The starting design was a 68-residue minibinder of three helices, modelled against a head decoration protein from Oligoflexus. All structures and effects described here came from computation, and none was measured in an experiment.

Target sequence: MSYDYQPSWRTAGEHRPAFIHRGNFPARRDSVTIEKGQKLTAGAILGRKTASGKYVLCSKTAKDGTAIADGSEKPVCILQHEIDATDADRKVLVFRTGAFLGLDLNVGSGHTISSVEEDLIPRCIFIDKGED

Starting binder sequence: SEYFDSEESERLLKLFEKAEEKVGLEKTLEALKYAYREMQENGEGFDKETLKNFERLIRYFEKKLEEQ

This is the structural model for those sequences.
């Protein structure tokens, strides 16, 4: 195994996506499994299904309008890079902590950036919405 | 006295005071304790000063909770 594992508590350097991390708080990265069928863009706010441990776009309502209650309706982390998991589960890097511009983030149906913000604070994910 | 007298400690204090305004003392302490635990268990590269800053922040906010 490589000894080059590094915790993601350092502020992102010169080669970071310009829109995702602001550097106001250390970013911790982790690897998670995106569930088959997901196609996600960078900055997607993710939830975790309790039963499978797999991650999906954090949504409050399903396509048919019913409430999501499998655990993934609660925001837990932020996707670093876009990923197409249409055909298979995919392992990806996520931010578990950090400070982010709200304009760089996205959520699923039934959520807004404001509706997920308070649930992310206990996880040390802080969203700057660009307003005083 | 638990003065926050470095640039980093002052920035962290302001960040968590803003968190307190949004989610209250209990959830702010939850965030602080989570960060502290993660640094102890997974924090290769974090120095002792950073850990001490989080210890001071936890004590500061615990005192505020006790005074309510």
């Amino acid at each position: 195994m490589s000894y080059d594992y590094q915790p993601s508590w350092r502020t992102a350097g010169e080669h970071r996506p310009a829109f995702i991390h602001r550097g106001n708080f250390p970013a911790r990265r982790d690897s998670v499994t995106i569930e088959k069928g997901q196609k996600l863009t960078a900055g997607a706010i993710l939830g975790r299904k309790t039963a499978s441990g797999k991650y999906v776009l954090c949504s409050k309502t399903a396509k048919d309008g019913t409430a999501i209650a499998d655990g993934s309706e609660k925001p837990v982390c932020i996707l670093q890079h876009e990923i197409d998991a249409t055909d298979a589960d995919r392992k990806v890097l996520v931010f578990r902590t950090g400070a982010f511009l709200g304009l760089d983030l996205n959520v699923g149906s039934g959520h807004t950036i404001s509706s997920v913000e308070e649930d992310l604070i206990p996880r040390c994910i802080f969203i700057d919405k660009g307003e005083d | 006295s638990e003065y926050f007298d470095s640039e980093e400690s002052e920035r962290l204090l302001k960040l968590f005071e803003k968190a307190e305004e949004k989610v209250g003392l209990e959830k702010t302490l939850e965030a602080l304790k989570y960060a502290y635990r993660e640094m102890q268990e997974n924090g290769e590269g974090f120095d002792k000063e950073t850990l001490k800053n989080f210890e001071r922040l936890i004590r500061y906010f615990e005192k505020k909770l006790e005074e309510q």

On the binder's first helix, L12, L15 and F16 gathered around the target's F25, with L15 and F16 also reaching its F126. Binder K22 and V23 lay against the target helix bearing E117, E118 and I121. The second helix ran past the target's P122 and R123, and its E38 formed a salt bridge with target R28. Binder M39 and F46 met the target's W9, while F54 on the third helix touched target F25. Each variant was made from, and compared with, the best design so far, called the working design.

The first variant, A31V, enlarged an alanine on the second helix that rested against the target's P122. It was predicted to impair binding. The valine reached target C124 and F126 as well, but the binder shifted, and its K22 lost a salt bridge to target E117. A branched side chain probably needed more room than this spot offered, so the starting design was kept.

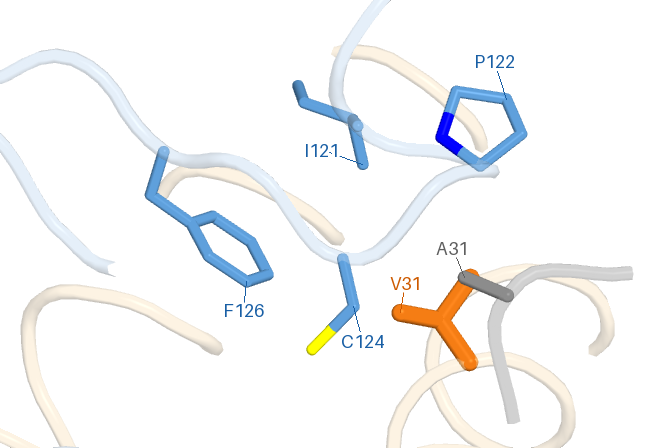
A31V is shown with the old side chain in gray, the new one in orange, and target residues I121, P122, C124 and F126 in blue. Throughout, dashed lines are the polar contacts of just the one model drawn; a bond that most other predictions lack is treated as absent in the text.

L15Y/A35L changed a first-helix leucine that touched the target's F25 and F126, and a second-helix alanine that only grazed its C124. Predicted binding was stronger, and this became the working design. Y15 kept the leucine's partners, added target A99 and D128, and hydrogen-bonded to D128. L35 settled against target F25, P26, T97 and C124. As the binder moved, its K18 gained a salt bridge to target E117 and a hydrogen bond to the backbone of I127. Both larger residues plausibly covered hydrophobic surface that had been left open, though their shares of the gain could not be separated.

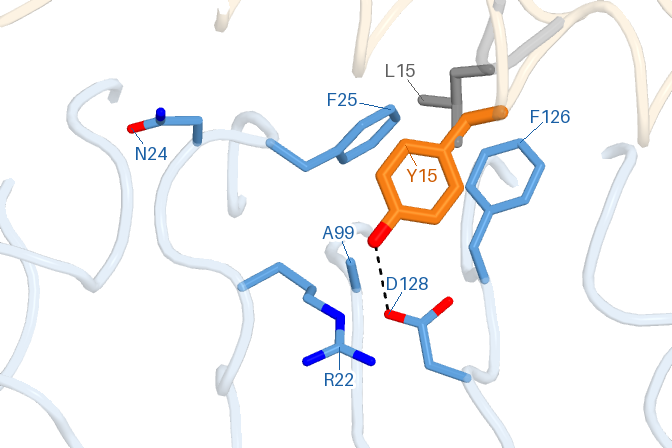
L15Y is shown with target residues F25, A99, F126 and D128.

A31V/M39L altered two second-helix residues, which now lay against the target's P122 and P26, respectively. The pair was predicted to destabilize the complex greatly. L39 still touched P26, and V31 again reached target C124 and F126. The binder shifted, bringing its R11 near the like charge of target R22. Crowding at position 31 would fit both valine variants, although M39L may have added to the loss.

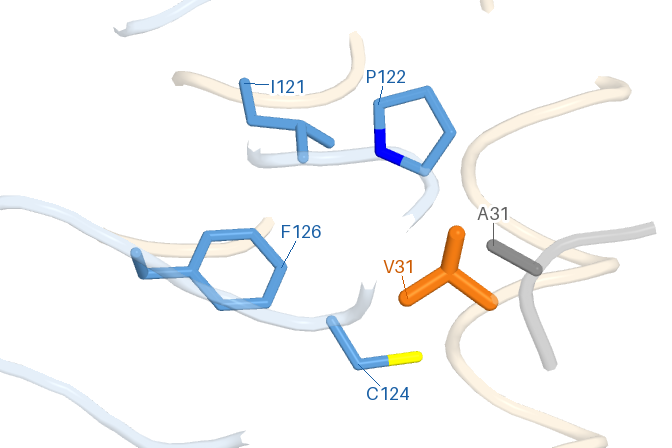
A31V is shown with target residues I121, P122, C124 and F126.

In L35S/G43A, serine replaced the leucine lying against target F25, P26, T97 and C124, and alanine replaced a loop glycine with no lasting target contact. Predicted binding was weaker. S35 only brushed F25 and C124, and A43 found no partner. The binder moved, losing the hydrogen bonds from its Y15 and K18. A small polar residue probably left the hydrophobic patch underfilled, though an effect of the loop substitution was not excluded.

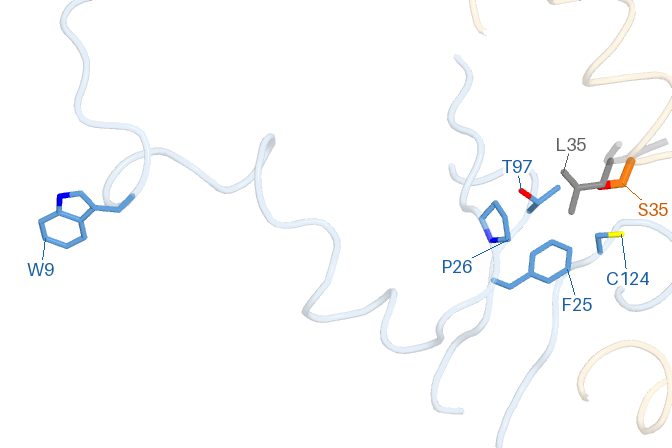
L35S is shown with target residues F25, P26, T97 and C124.

K18N replaced the first-helix lysine that paired with the target's E117 and bonded to the backbone of its I127. The substitution was predicted to impair binding. Asparagine held no steady contact, and binder Y15 also let go of target D128. This position seemed to need both length and positive charge to engage the acidic edge of the site.

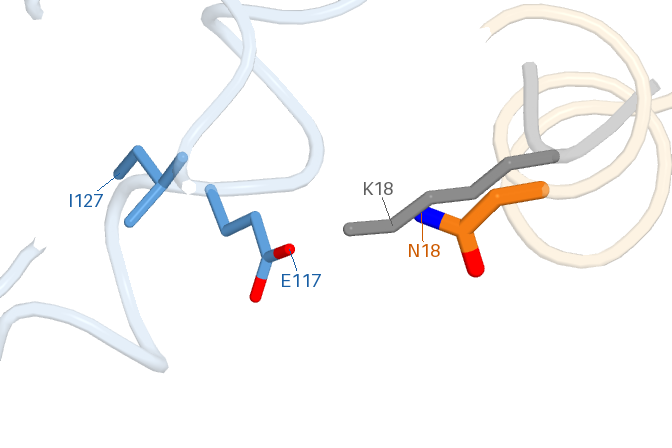
K18N is shown with target residues E117 and I127.

E8L exchanged a first-helix glutamate that had no consistent partner on the target. It was predicted to destabilize the complex. The leucine merely skimmed target N24, and binder K18 lost its salt bridge to E117. A hydrophobic residue probably had little to gain at this polar margin, but the contacts gave no clear cause.

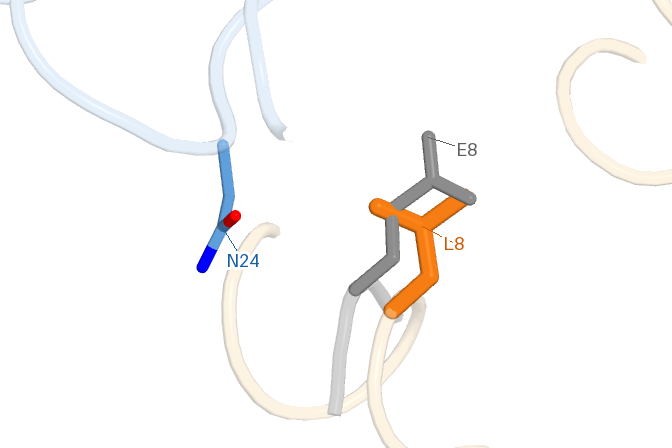
E8L is shown with target residue N24.

R11S/Y15N shortened two first-helix residues: the arginine beside target N24, and the tyrosine that spanned target F25, A99, F126 and D128. Predicted binding was much weaker. S11 made no lasting contact, and N15 touched only F126. Losing the aromatic ring and its well-placed hydroxyl was a likely cause, although the arginine was removed at the same time.

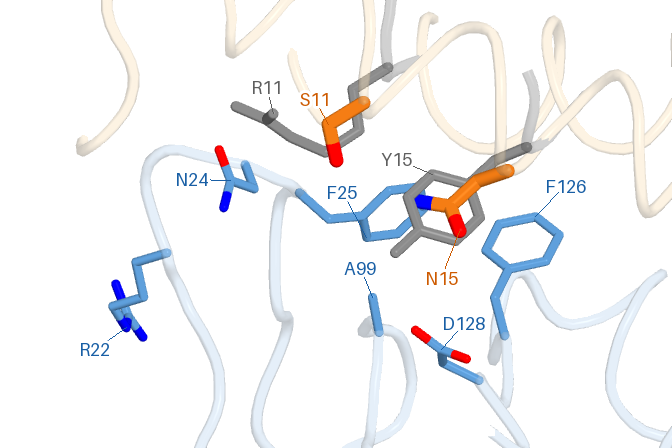
R11S/Y15N is shown with target residues N24, F25, A99, F126 and D128.

Y15K changed that same tyrosine alone, with its contacts to the target's aromatic pair, A99 and D128. This was predicted to impair binding severely. The lysine touched only target F25 and formed no salt bridge with D128, despite its opposite charge. A flexible, charged chain apparently could not replace a ring that covered hydrophobic surface while also delivering a hydrogen bond.

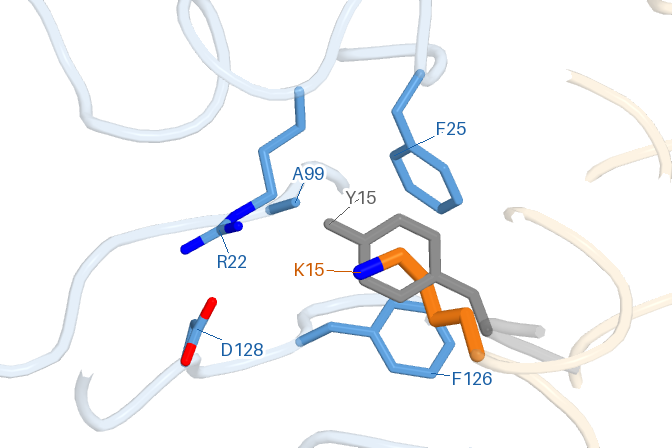
Y15K is shown with target residues F25, A99, F126 and D128.

Y34F removed the hydroxyl from a second-helix tyrosine in light contact with target R28, T97, R123 and C124. The predicted complex was far less stable. F34 leaned on R123, the binder shifted, and its K18 lost both target partners. The hydroxyl may have suited these partly polar surroundings and helped set the binder's position, but no hydrogen bond from it was seen to explain so large an effect.

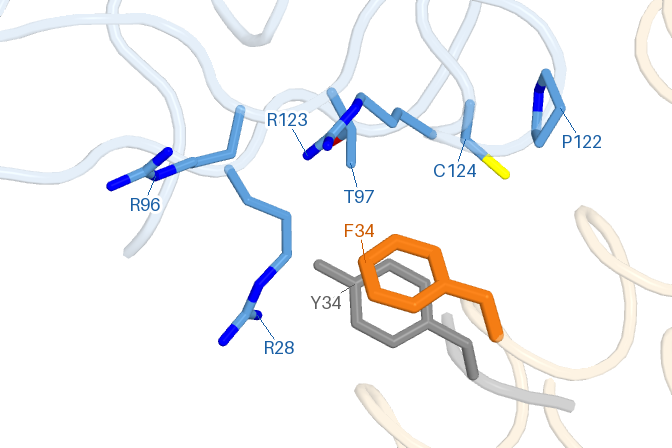
Y34F is shown with target residues R28, T97, R123 and C124.

F16M/G43E replaced the first-helix phenylalanine nestled against target F25, C124 and F126, along with the loop glycine that stood clear of the target. Predicted binding became much weaker. M16 retained only F126, and E43 just reached target Q6. Binder K18 traded its usual partners for target D128. Methionine probably filled the aromatic site less well, while losing the glycine may also have strained the loop.

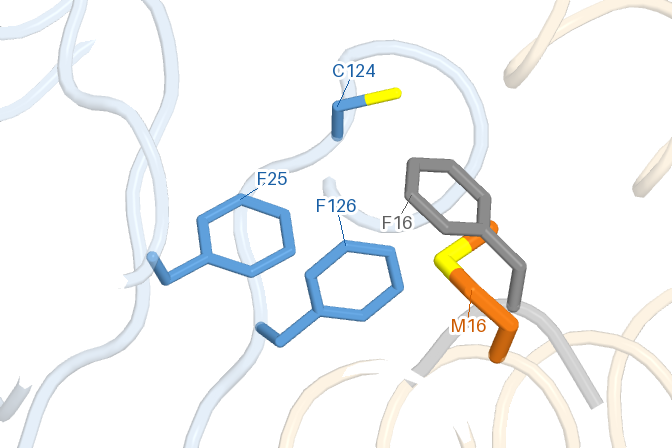
F16M is shown with target residues F25, C124 and F126.

E38T altered the second-helix glutamate that lay along the target's R28 and formed a salt bridge with it. The variant was predicted to destabilize the complex. Threonine still touched R28 but could not pair with its charge, which suggested that the salt bridge mattered beyond simple contact.

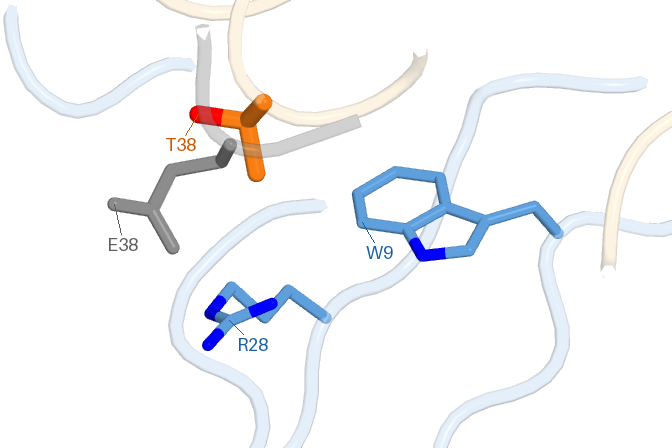
E38T is shown with target residues W9 and R28.

K18R substituted the lysine that linked the first helix to target E117 and the I127 backbone. It was predicted to improve binding and was carried into the working design. Arginine kept the backbone hydrogen bond and formed its salt bridge with target D128 instead, while binder K22 came to rest against E117. The broad guanidinium group, with several hydrogen-bond donors, was probably better shaped to engage adjacent target residues at once.

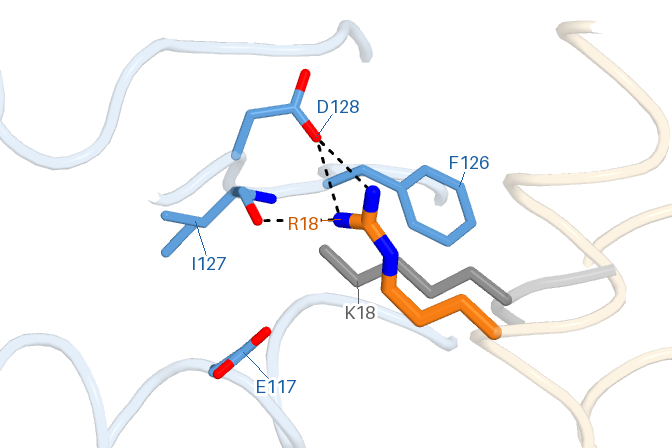
K18R is shown with target residues E117, F126, I127 and D128.

E2Y/R11T changed a glutamate near the binder's N terminus, with no regular target contact, and the arginine that now only brushed target N24. Predicted binding was weaker. Y2 found no partner, T11 lay against N24, and binder L12 gained contact with target P26. These contacts did not account for the loss, and neither substitution could be singled out.

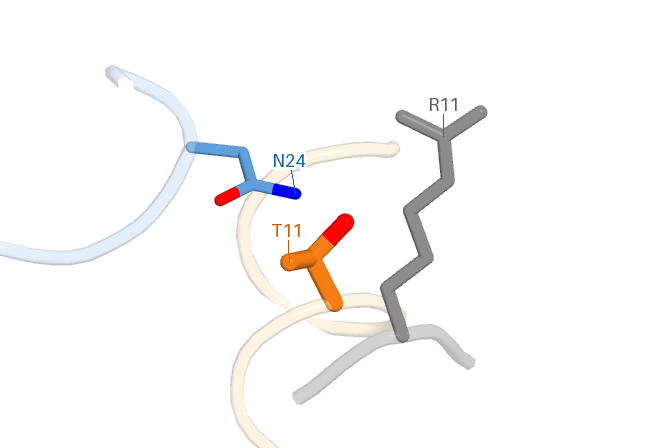
R11T is shown with target residue N24.

F16M/N42S combined a change to the phenylalanine against target F25, C124 and F126 with one to a loop asparagine that grazed target R28. The combination was predicted to impair binding. M16 reached both aromatic residues but not C124, and S42 held no contact. Poorer filling at position 16 was again a plausible reason, with the role of the loop unresolved.

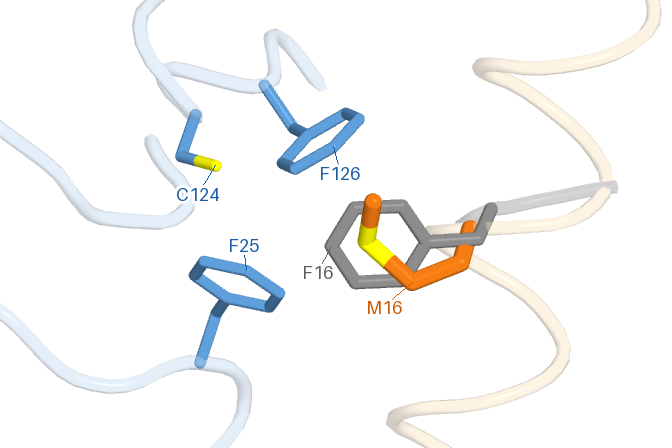
F16M is shown with target residues F25, C124 and F126.

E7P placed proline early in the first helix, where the glutamate had no steady contact with the target. Predicted binding was essentially unchanged, and the working design stayed as it was. P7 made no contact either, though binder K22 and V23 slipped from target E117 and E118, respectively. Proline is often tolerated near the start of a helix, which may explain the neutral result.

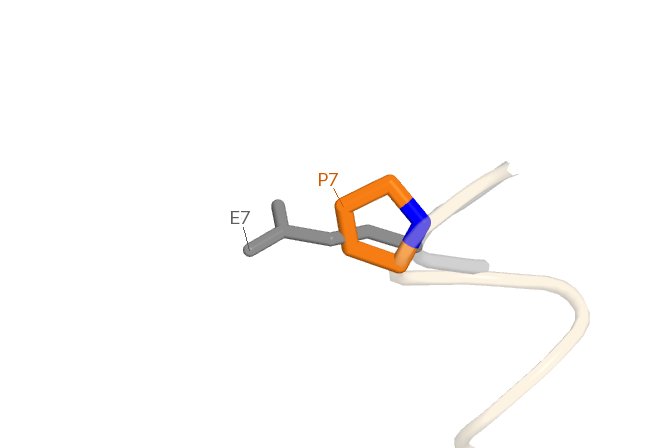
E7P is shown with no target residue close enough to be drawn.

F16M was then made alone, replacing the ring that met target F25, C124 and F126. It was predicted to destabilize the complex. Methionine again kept the aromatic partners and missed C124, and binder L35 lost contact with target P26. With the substitution isolated, the likely lesson was that a broad, rigid ring fitted this site better than a flexible chain, even a hydrophobic one.

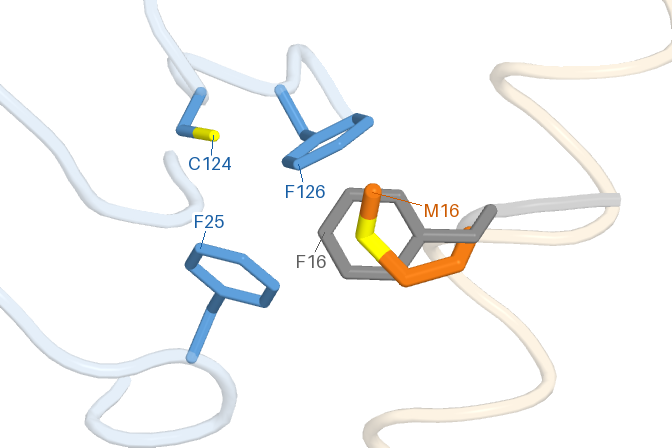
F16M is shown with target residues F25, C124 and F126.

R18L replaced the arginine bonded to the target's I127 backbone and D128 side chain. Predicted binding was weaker. Leucine only grazed target E117 and could form neither polar interaction. Together with the asparagine variant, this pointed to a preference for a long, positively charged hydrogen-bond donor.

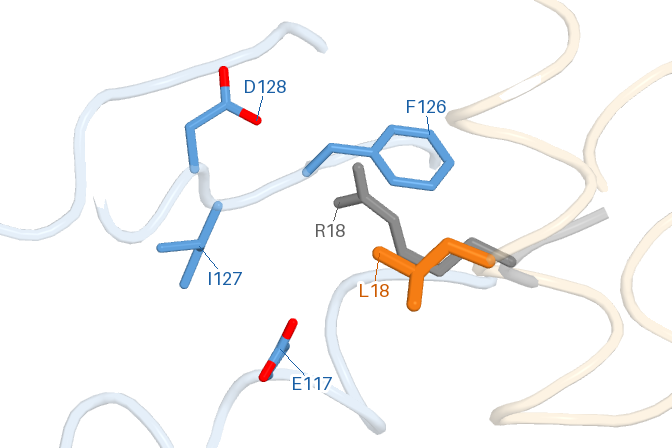
R18L is shown with target residues E117, F126, I127 and D128.

The best design overall carried L15Y/K18R/A35L. Its predicted binding was much stronger than that of the starting design, and its interface was modelled with confidence.

Final binder sequence: SEYFDSEESERLLKYFERAEEKVGLEKTLEALKYLYREMQENGEGFDKETLKNFERLIRYFEKKLEEQ

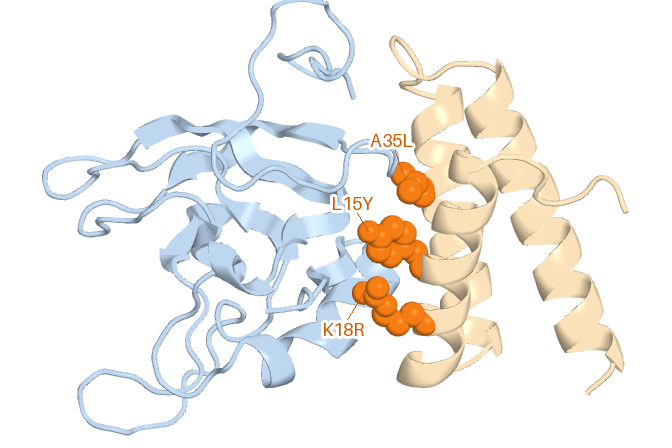
The whole final complex is shown with the target in pale blue, the binder in pale orange, and the side chains that differ from the start as orange spheres.

The predictions favored a binder that covered the target's hydrophobic patch around F25, P26, C124 and F126, with tyrosine at binder position 15, phenylalanine at 16 and leucine at 35. Around that center they favored complementary polar groups: the Y15 hydroxyl toward target D128, arginine at 18 toward D128 and the I127 backbone, and glutamate at 38 toward target R28. They also favored keeping a small alanine at 31, beside target P122, and tyrosine at 34, beside target R123. The changes to avoid, by these predictions, were removing the rings at 15 or 16, shrinking 35, adding a branch at 31, dropping the hydroxyl at 34, neutralizing 18 or 38, and placing leucine at the polar margin at 8.